Antibody substitutions at the surface of a Corynebacterium glutaredoxin

An aspartate on one strand of the target lay where two antibody loops met, with a phenylalanine resting against it and a glutamine hydrogen bonding to its backbone. The target was a glutaredoxin family protein from Corynebacterium, and the binder was an antibody Fv with a heavy chain (HC) and a light chain (LC). Nothing was tested at the bench: all structures and effects on binding were a model's predictions.

Target sequence: MKTVELMVRSTCGSCERVAAQIAPVVEKCGAELMLVDVDLDPDNAAEYGDRVPVVVIDGEELACWEVDNADLEAALLA

Starting antibody: VH: QVQLVQSGAEVKKPGASVKVSCKAFGYVFTFRNIHWVRQAPGQGLEWVGWILAPLGLTRYAQKFQGRVTMTRDTSISTAYMELSRLRSDDTAVYYCARASQLSIRILDSWGQGTMVTVSS VL: DIQMTQSPSSVSASVGDRVTIACQASQYISTDLNWYQQRPGKAPQLLIYKASTLHSGVPSRFSGSGSGTDFTLTINSLQPEDFATYYCQQGRSKSLTFGGGTKLEIK

Folding the sequences together gives this model.
Amino acid sequence: MKTVELMVRSTCGSCERVAAQIAPVVEKCGAELMLVDVDLDPDNAAEYGDRVPVVVIDGEELACWEVDNADLEAALLA
Amino acid sequence: QVQLVQSGAEVKKPGASVKVSCKAFGYVFTFRNIHWVRQAPGQGLEWVGWILAPLGLTRYAQKFQGRVTMTRDTSISTAYMELSRLRSDDTAVYYCARASQLSIRILDSWGQGTMVTVSS
Amino acid sequence: DIQMTQSPSSVSASVGDRVTIACQASQYISTDLNWYQQRPGKAPQLLIYKASTLHSGVPSRFSGSGSGTDFTLTINSLQPEDFATYYCQQGRSKSLTFGGGTKLEIK
Repeated sequence: MKTVELMVRSTCGSCERVAAQIAPVVEKCGAELMLVDVDLDPDNAAEYGDRVPVVVIDGEELACWEVDNADLEAALLA
Repeated sequence: QVQLVQSGAEVKKPGASVKVSCKAFGYVFTFRNIHWVRQAPGQGLEWVGWILAPLGLTRYAQKFQGRVTMTRDTSISTAYMELSRLRSDDTAVYYCARASQLSIRILDSWGQGTMVTVSS
Repeated sequence: DIQMTQSPSSVSASVGDRVTIACQASQYISTDLNWYQQRPGKAPQLLIYKASTLHSGVPSRFSGSGSGTDFTLTINSLQPEDFATYYCQQGRSKSLTFGGGTKLEIK
């Protein structure tokens, strides 16, 4: 089972929208969705903070700001 | 400081329903899962399920499927668990707990518990 | 579901003792094993996650080890506040399951 981490921040206006967009695909593919607050970890804040939301699958970045659901589905099924 | 504050004790008759609340403080409520775990008197811990706060997605333990409903109100940072068709063996302390952002299966902060007593 | 078996179910010990509590999973869970401490009349508290990592604020006298199916929690130099019930919990499957608990009592 793959885990999709959505890197988020409280100041992010689009993060909840992207979470809602990807959740049906994550569920359909039998994967698991988890939101990660980048501000709780200095390394995550440095890596992702200016680029949230960031979609990360099992530690590998797929996309930032926006994501294509078809690309997400393909990555989860690979 | 992270804190989960639960509603007060409930006494119910068999066949009734109960709804327990869990209000969150000190973190961004919409970034985490909230779990519900119960403990019958003198017994161990039993997982009931979780809700993903921003989206309302849920997962229930098989034993409770069809009798439990988990909801939330993001405007007041509060999660709810409703258990229907109560029977005496549902008597337990019901805890809410927050998932870690390392894994949704690590429970890093717990509410104080809500005693639910089911007796005729 | 993955069944979690704890042993012993209870143990009596004195302040200053070293205590070891065992937890066994019915199938492979890698290091996805968490430990919780529950003091009488209180909610559980996270103690150790991922088999061996201490949660923030947990004293260094606590340690965890193991992988696969066999895990241990060790308390070195037992303190009065350590008398509680300890639960293991697997974090591998979609359902969470807990061990039956180990009650640590003062001798």

Residues are numbered sequentially along each chain, not by an antibody scheme. Antibody residues carry HC or LC, and the rest belong to the target. Each mutant was made from the incumbent, the best design so far, and compared with it.

The first mutant, HC L55R, replaced a CDR-H2 leucine that lay against Ala19 and Ala20 on a target helix. Predicted binding was far weaker, and the starting design stayed. The arginine could not be placed with confidence. Alanines offer a small nonpolar surface, probably a poor partner for a long, charged side chain.

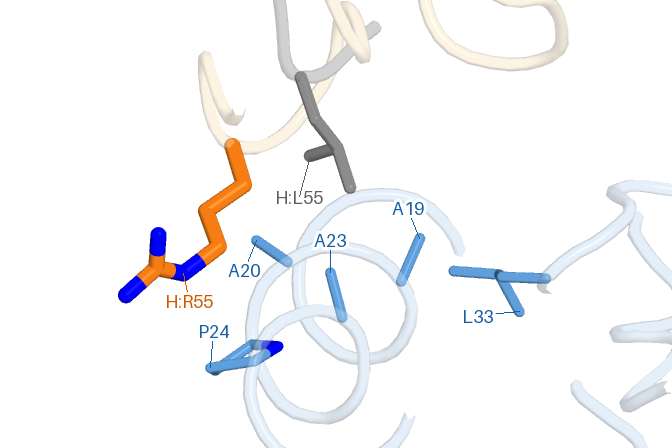
HC L55R, with the old side chain in gray, the new one in orange, and target Ala19, Ala20, Ala23, Pro24 and Leu33 in blue. Throughout, dashed lines are the polar contacts of just the one model drawn; the text goes by what most predictions agree on, which may be fewer bonds.

HC T30R changed a CDR-H1 threonine that only grazed Leu35. The mutant was predicted to bind more tightly and became the incumbent. The arginine hydrogen bonded to the backbone of Ser10 in a target loop, while HC Pro54 gained contact with Leu35. Either the longer reach or the neighboring packing may have helped.

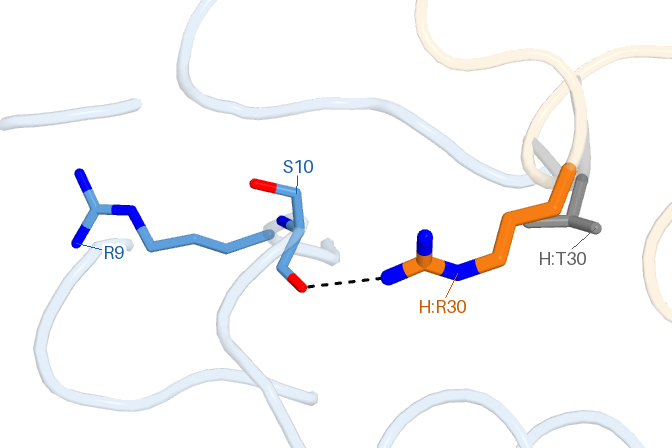
HC T30R beside target Arg9 and Ser10.

HC A53P altered a CDR-H2 alanine with no lasting contact to the target. It scored above the incumbent and was carried forward with HC Arg30. The proline had no consistent contact either, but HC Leu52 now settled against Leu35. Proline restricts the backbone, so it may have held the loop in a shape that presented its neighbor better.

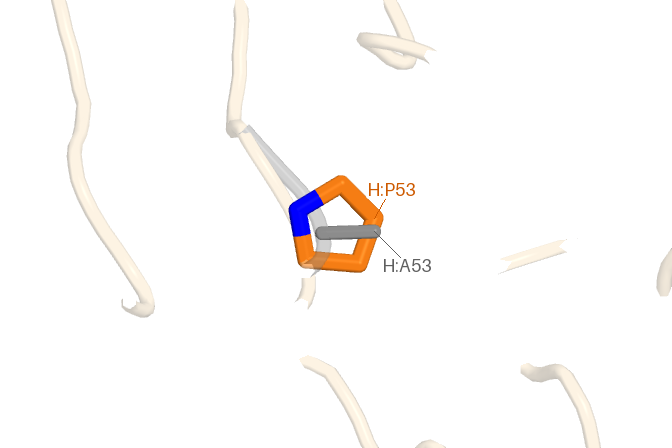
HC A53P, with no target residue near enough to draw.

HC R30T put threonine back in place of the arginine bonded to the Ser10 backbone, this time with HC Pro53 present. The predicted loss was large, and arginine stayed. Threonine touched and hydrogen bonded to Glu16, but CDR-H2 changed partners. HC Leu52 traded Leu35 for Leu33, HC Pro54 left Glu16 and Leu35 for Ala19, and HC Leu55 picked up Pro24. The new contacts apparently could not make up for those surrendered.

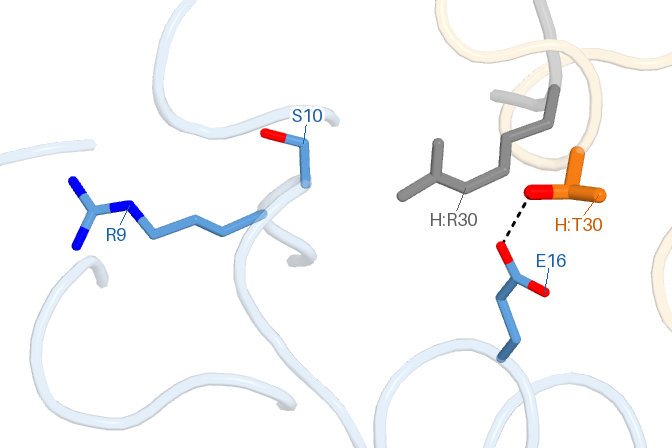
HC R30T with target Arg9, Ser10 and Glu16.

HC R59N exchanged a CDR-H2 arginine that brushed Glu27 for a shorter, neutral residue. Predicted binding was about the same, and the incumbent remained. The asparagine had no stable partner on the target, suggesting that the glancing contact had contributed little in this design.

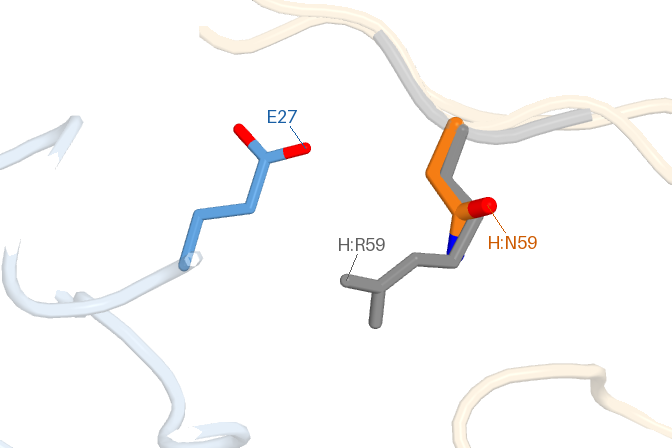
HC R59N near target Glu27.

In CDR-H3, HC S100W replaced a serine in marginal contact with Met34. It was predicted to impair binding and was set aside. Despite its size, tryptophan formed no lasting contact, and the adjacent HC Gln101 lost its packing against Asp37, the aspartate where the two loops met. The ring may have disturbed the shape of CDR-H3.

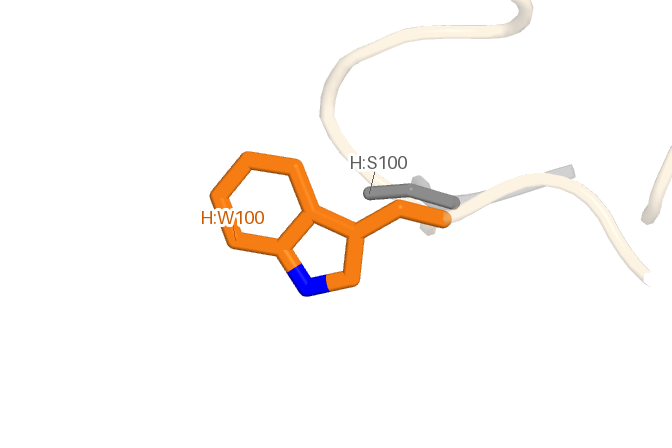
HC S100W, with no target residue within drawing range.

HC F31P removed the CDR-H1 ring that lay across Val8, Arg9, Ser10 and Asp37. The mutant scored about level with the incumbent and was not kept. Proline rested on Leu35 instead, and HC Arg30 lost its hydrogen bond to Ser10. The Leu35 contact may have offset these losses. The result also cautioned against crediting the advantage of HC Arg30 to that hydrogen bond alone.

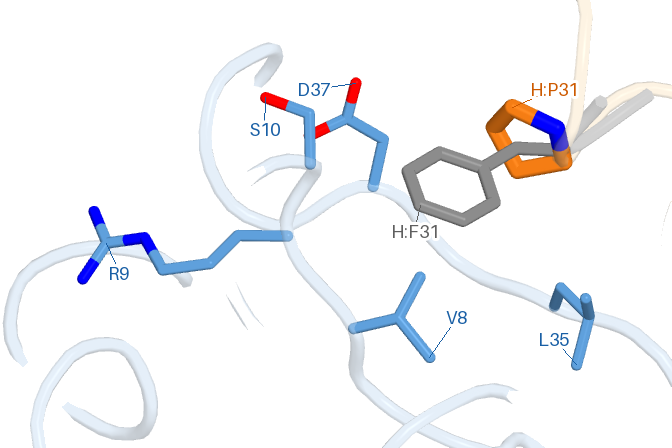
HC F31P among target Val8, Arg9, Ser10, Leu35 and Asp37.

HC R59K revisited the arginine at the edge of Glu27, preserving its positive charge. Predicted binding hardly moved, so arginine remained. Lysine, like asparagine, made no persistent contact. Charge at this position seemed to matter little at this stage.

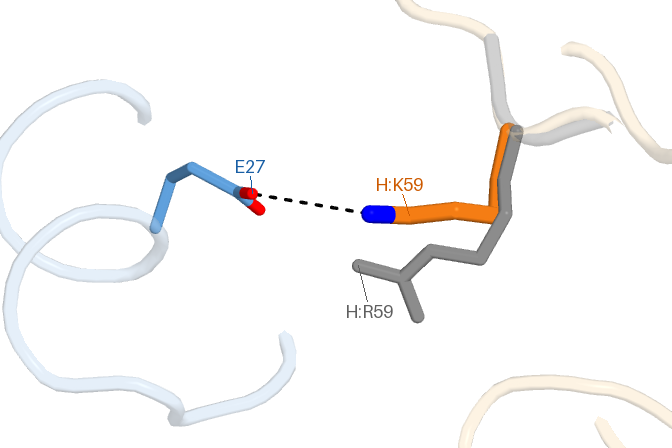
HC R59K alongside target Glu27.

HC S100G stripped the side chain from the serine that skimmed Met34. The mutant was predicted to bind more weakly and was dropped. Glycine had no firm contact, and HC Gln101 again stopped packing against Asp37. Since a larger and a smaller residue had the same consequence, serine probably helped the loop position its neighbor.

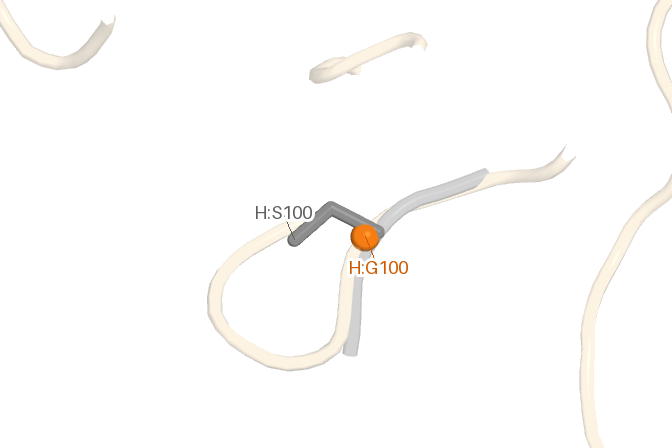
HC S100G, with no target residue close enough to show.

HC P54N put a polar residue in place of the CDR-H2 proline touching Glu16 and Leu35. There was no clear predicted gain or loss, and the incumbent held. Asparagine hydrogen bonded to Glu16 and stayed against Leu35, while HC Val28 reached Ser10 and HC Phe31 reached Leu35. The cost of taking water away from an amide, or of loosening the loop, may have canceled these additions.

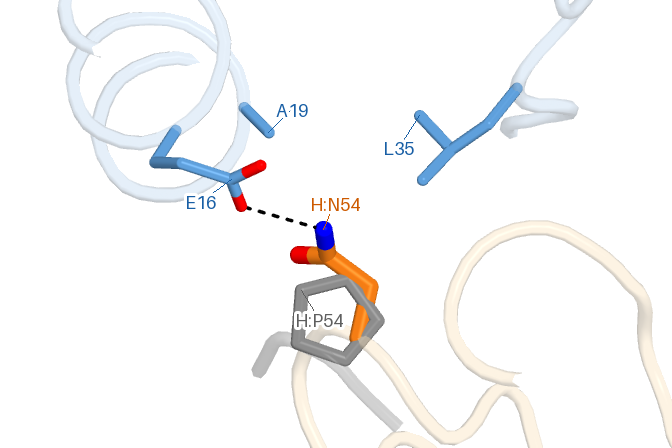
HC P54N with target Glu16, Ala19 and Leu35.

LC R92Y changed a CDR-L3 arginine that only just reached Met1. Predicted binding was essentially unchanged, and the substitution was not adopted. Tyrosine touched Met1 just as lightly, so the position was probably too peripheral for a charge or a ring to count.

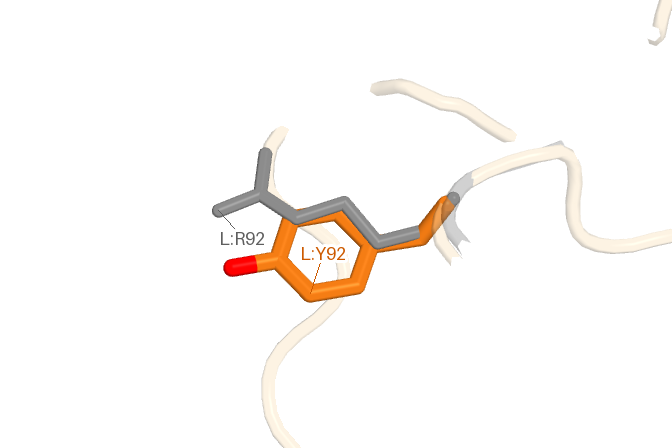
LC R92Y, with no target residue near enough to appear.

HC R32Q neutralized a CDR-H1 arginine in faint contact with Leu40. It scored below the incumbent and was discarded. Glutamine kept that faint contact, but HC Gln101 lost its packing against Val36 and Asp37 and gained a hydrogen bond to the Leu35 backbone. As with the substitutions at HC Ser100, the cost seemed to arise indirectly, through HC Gln101.

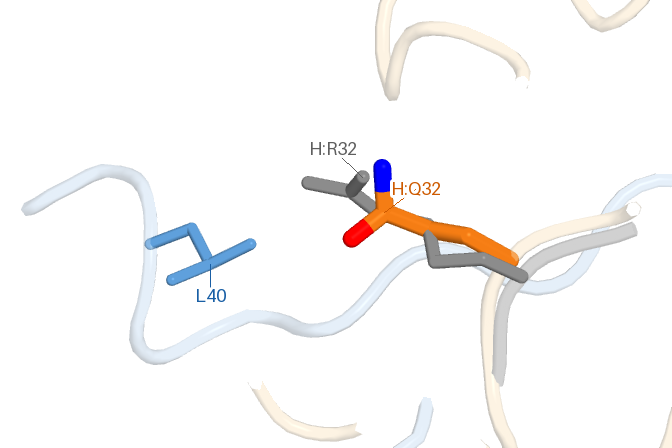
HC R32Q beside target Leu40.

HC P54L placed a branched, nonpolar side chain where proline met Glu16 and Leu35. Predicted binding was stronger, and the leucine joined HC Arg30 and HC Pro53 in the incumbent. It touched the same target residues as proline, so the contacts alone did not explain the gain. Leucine may have fitted Leu35 and the nonpolar stem of Glu16 more snugly than either proline or asparagine.

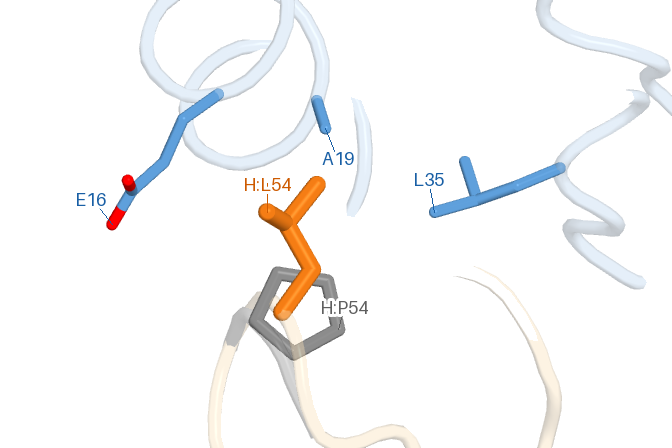
HC P54L against target Glu16, Ala19 and Leu35.

HC L55V shortened the leucine resting on Ala19 and Ala20. The mutant scored about even with the new incumbent, which stayed. Valine preserved the alanine contacts, and HC Leu57 came against Glu27. A smaller aliphatic side chain appeared sufficient for this patch of helix.

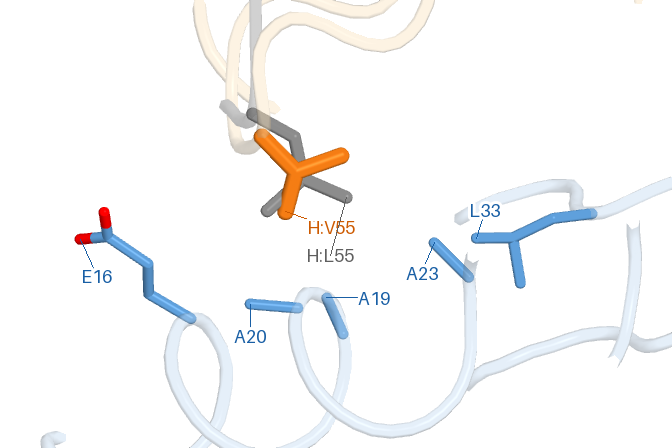
HC L55V with target Glu16, Ala19, Ala20, Ala23 and Leu33.

HC L55H swapped the same leucine on Ala19 and Ala20 for histidine. It was predicted to bind far more weakly, and leucine was retained. Histidine lay against Ala23 instead, while HC Val28 gained contact with Ser10. Taken with arginine and valine, this suggested that the patch suited aliphatic side chains and accommodated bulkier polar ones poorly.

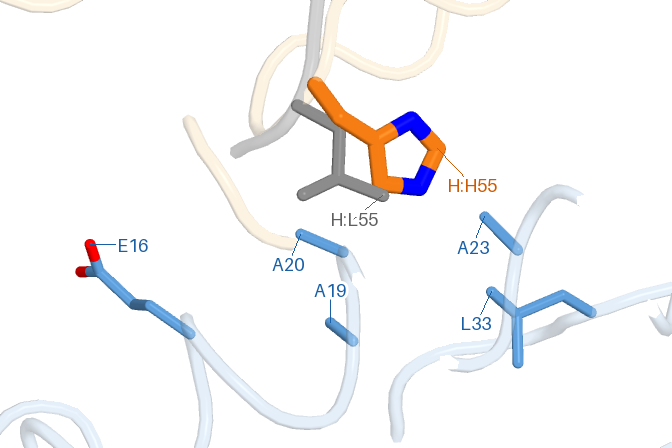
HC L55H near target Glu16, Ala19, Ala20, Ala23 and Leu33.

HC L102W enlarged a CDR-H3 leucine that grazed Met34. Predicted binding stayed much the same, as did the incumbent's claim to be kept. Tryptophan also did no more than graze Met34, so its extra surface apparently went unused.

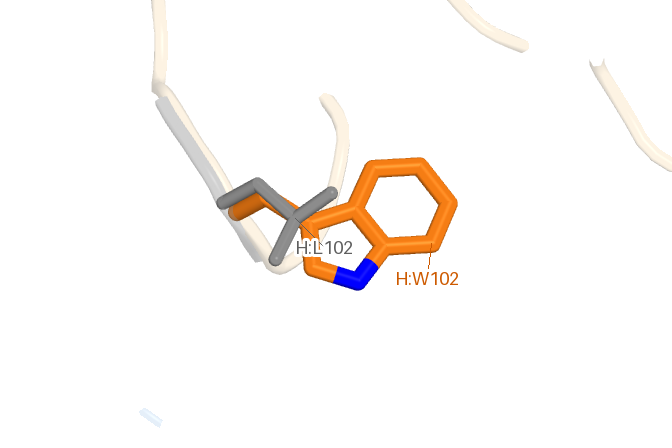
HC L102W, with no target residue in drawing distance.

HC R105K replaced the CDR-H3 arginine that formed a salt bridge with Glu32. The predicted effect was neutral, and arginine stayed. Lysine maintained the bridge and also lay against Glu32, while LC Lys94 gained a salt bridge with Glu27. Either positive side chain seemed able to serve here, and the added bridge brought no evident benefit.

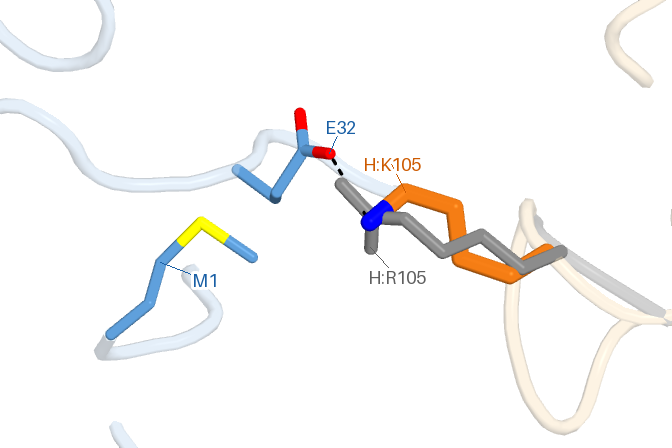
HC R105K with target Met1 and Glu32.

The best design overall carried HC T30R, A53P and P54L, and it was predicted to bind far more tightly than the starting antibody.

Final antibody: VH: QVQLVQSGAEVKKPGASVKVSCKAFGYVFRFRNIHWVRQAPGQGLEWVGWILPLLGLTRYAQKFQGRVTMTRDTSISTAYMELSRLRSDDTAVYYCARASQLSIRILDSWGQGTMVTVSS VL: DIQMTQSPSSVSASVGDRVTIACQASQYISTDLNWYQQRPGKAPQLLIYKASTLHSGVPSRFSGSGSGTDFTLTINSLQPEDFATYYCQQGRSKSLTFGGGTKLEIK

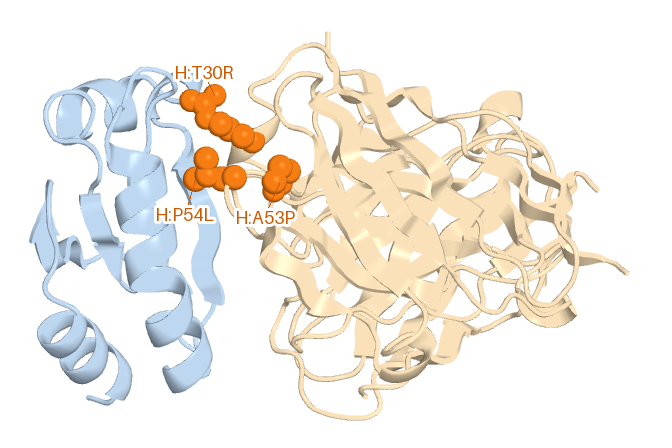
The whole final complex, with the target in pale blue, the antibody in pale orange, and side chains that differ from the start as orange spheres.

The final interface was modelled with confidence. HC Phe31, HC Leu52 and HC Leu54 gathered around Leu35, and HC Leu55 covered Ala19 and Ala20. The predictions favored nonpolar packing across this strand and helix: leucine at HC 54, leucine or valine at HC 55, and a supporting proline at HC 53. Beside the Ser10 loop they preferred arginine to threonine at HC 30, while HC 31 accepted phenylalanine or proline.

In CDR-H3, the predictions favored keeping HC Gln101 against Val36, Asp37 and Leu40, with serine at HC 100 and arginine at HC 32 as its likely supports. HC Ile104 lay on Glu32 and Met34, and LC Lys94 on Met1, though neither was varied. Either arginine or lysine at HC 105 paired with Glu32. HC Arg59 bridged to Glu27 in the final model, but replacing it earlier had made little difference.

The substitutions to avoid, on these predictions, were bulky polar residues at HC 55, a return to threonine at HC 30, and changes that loosened HC Gln101 from Asp37. Adding aromatic rings at the fringe of the site brought no predicted gain.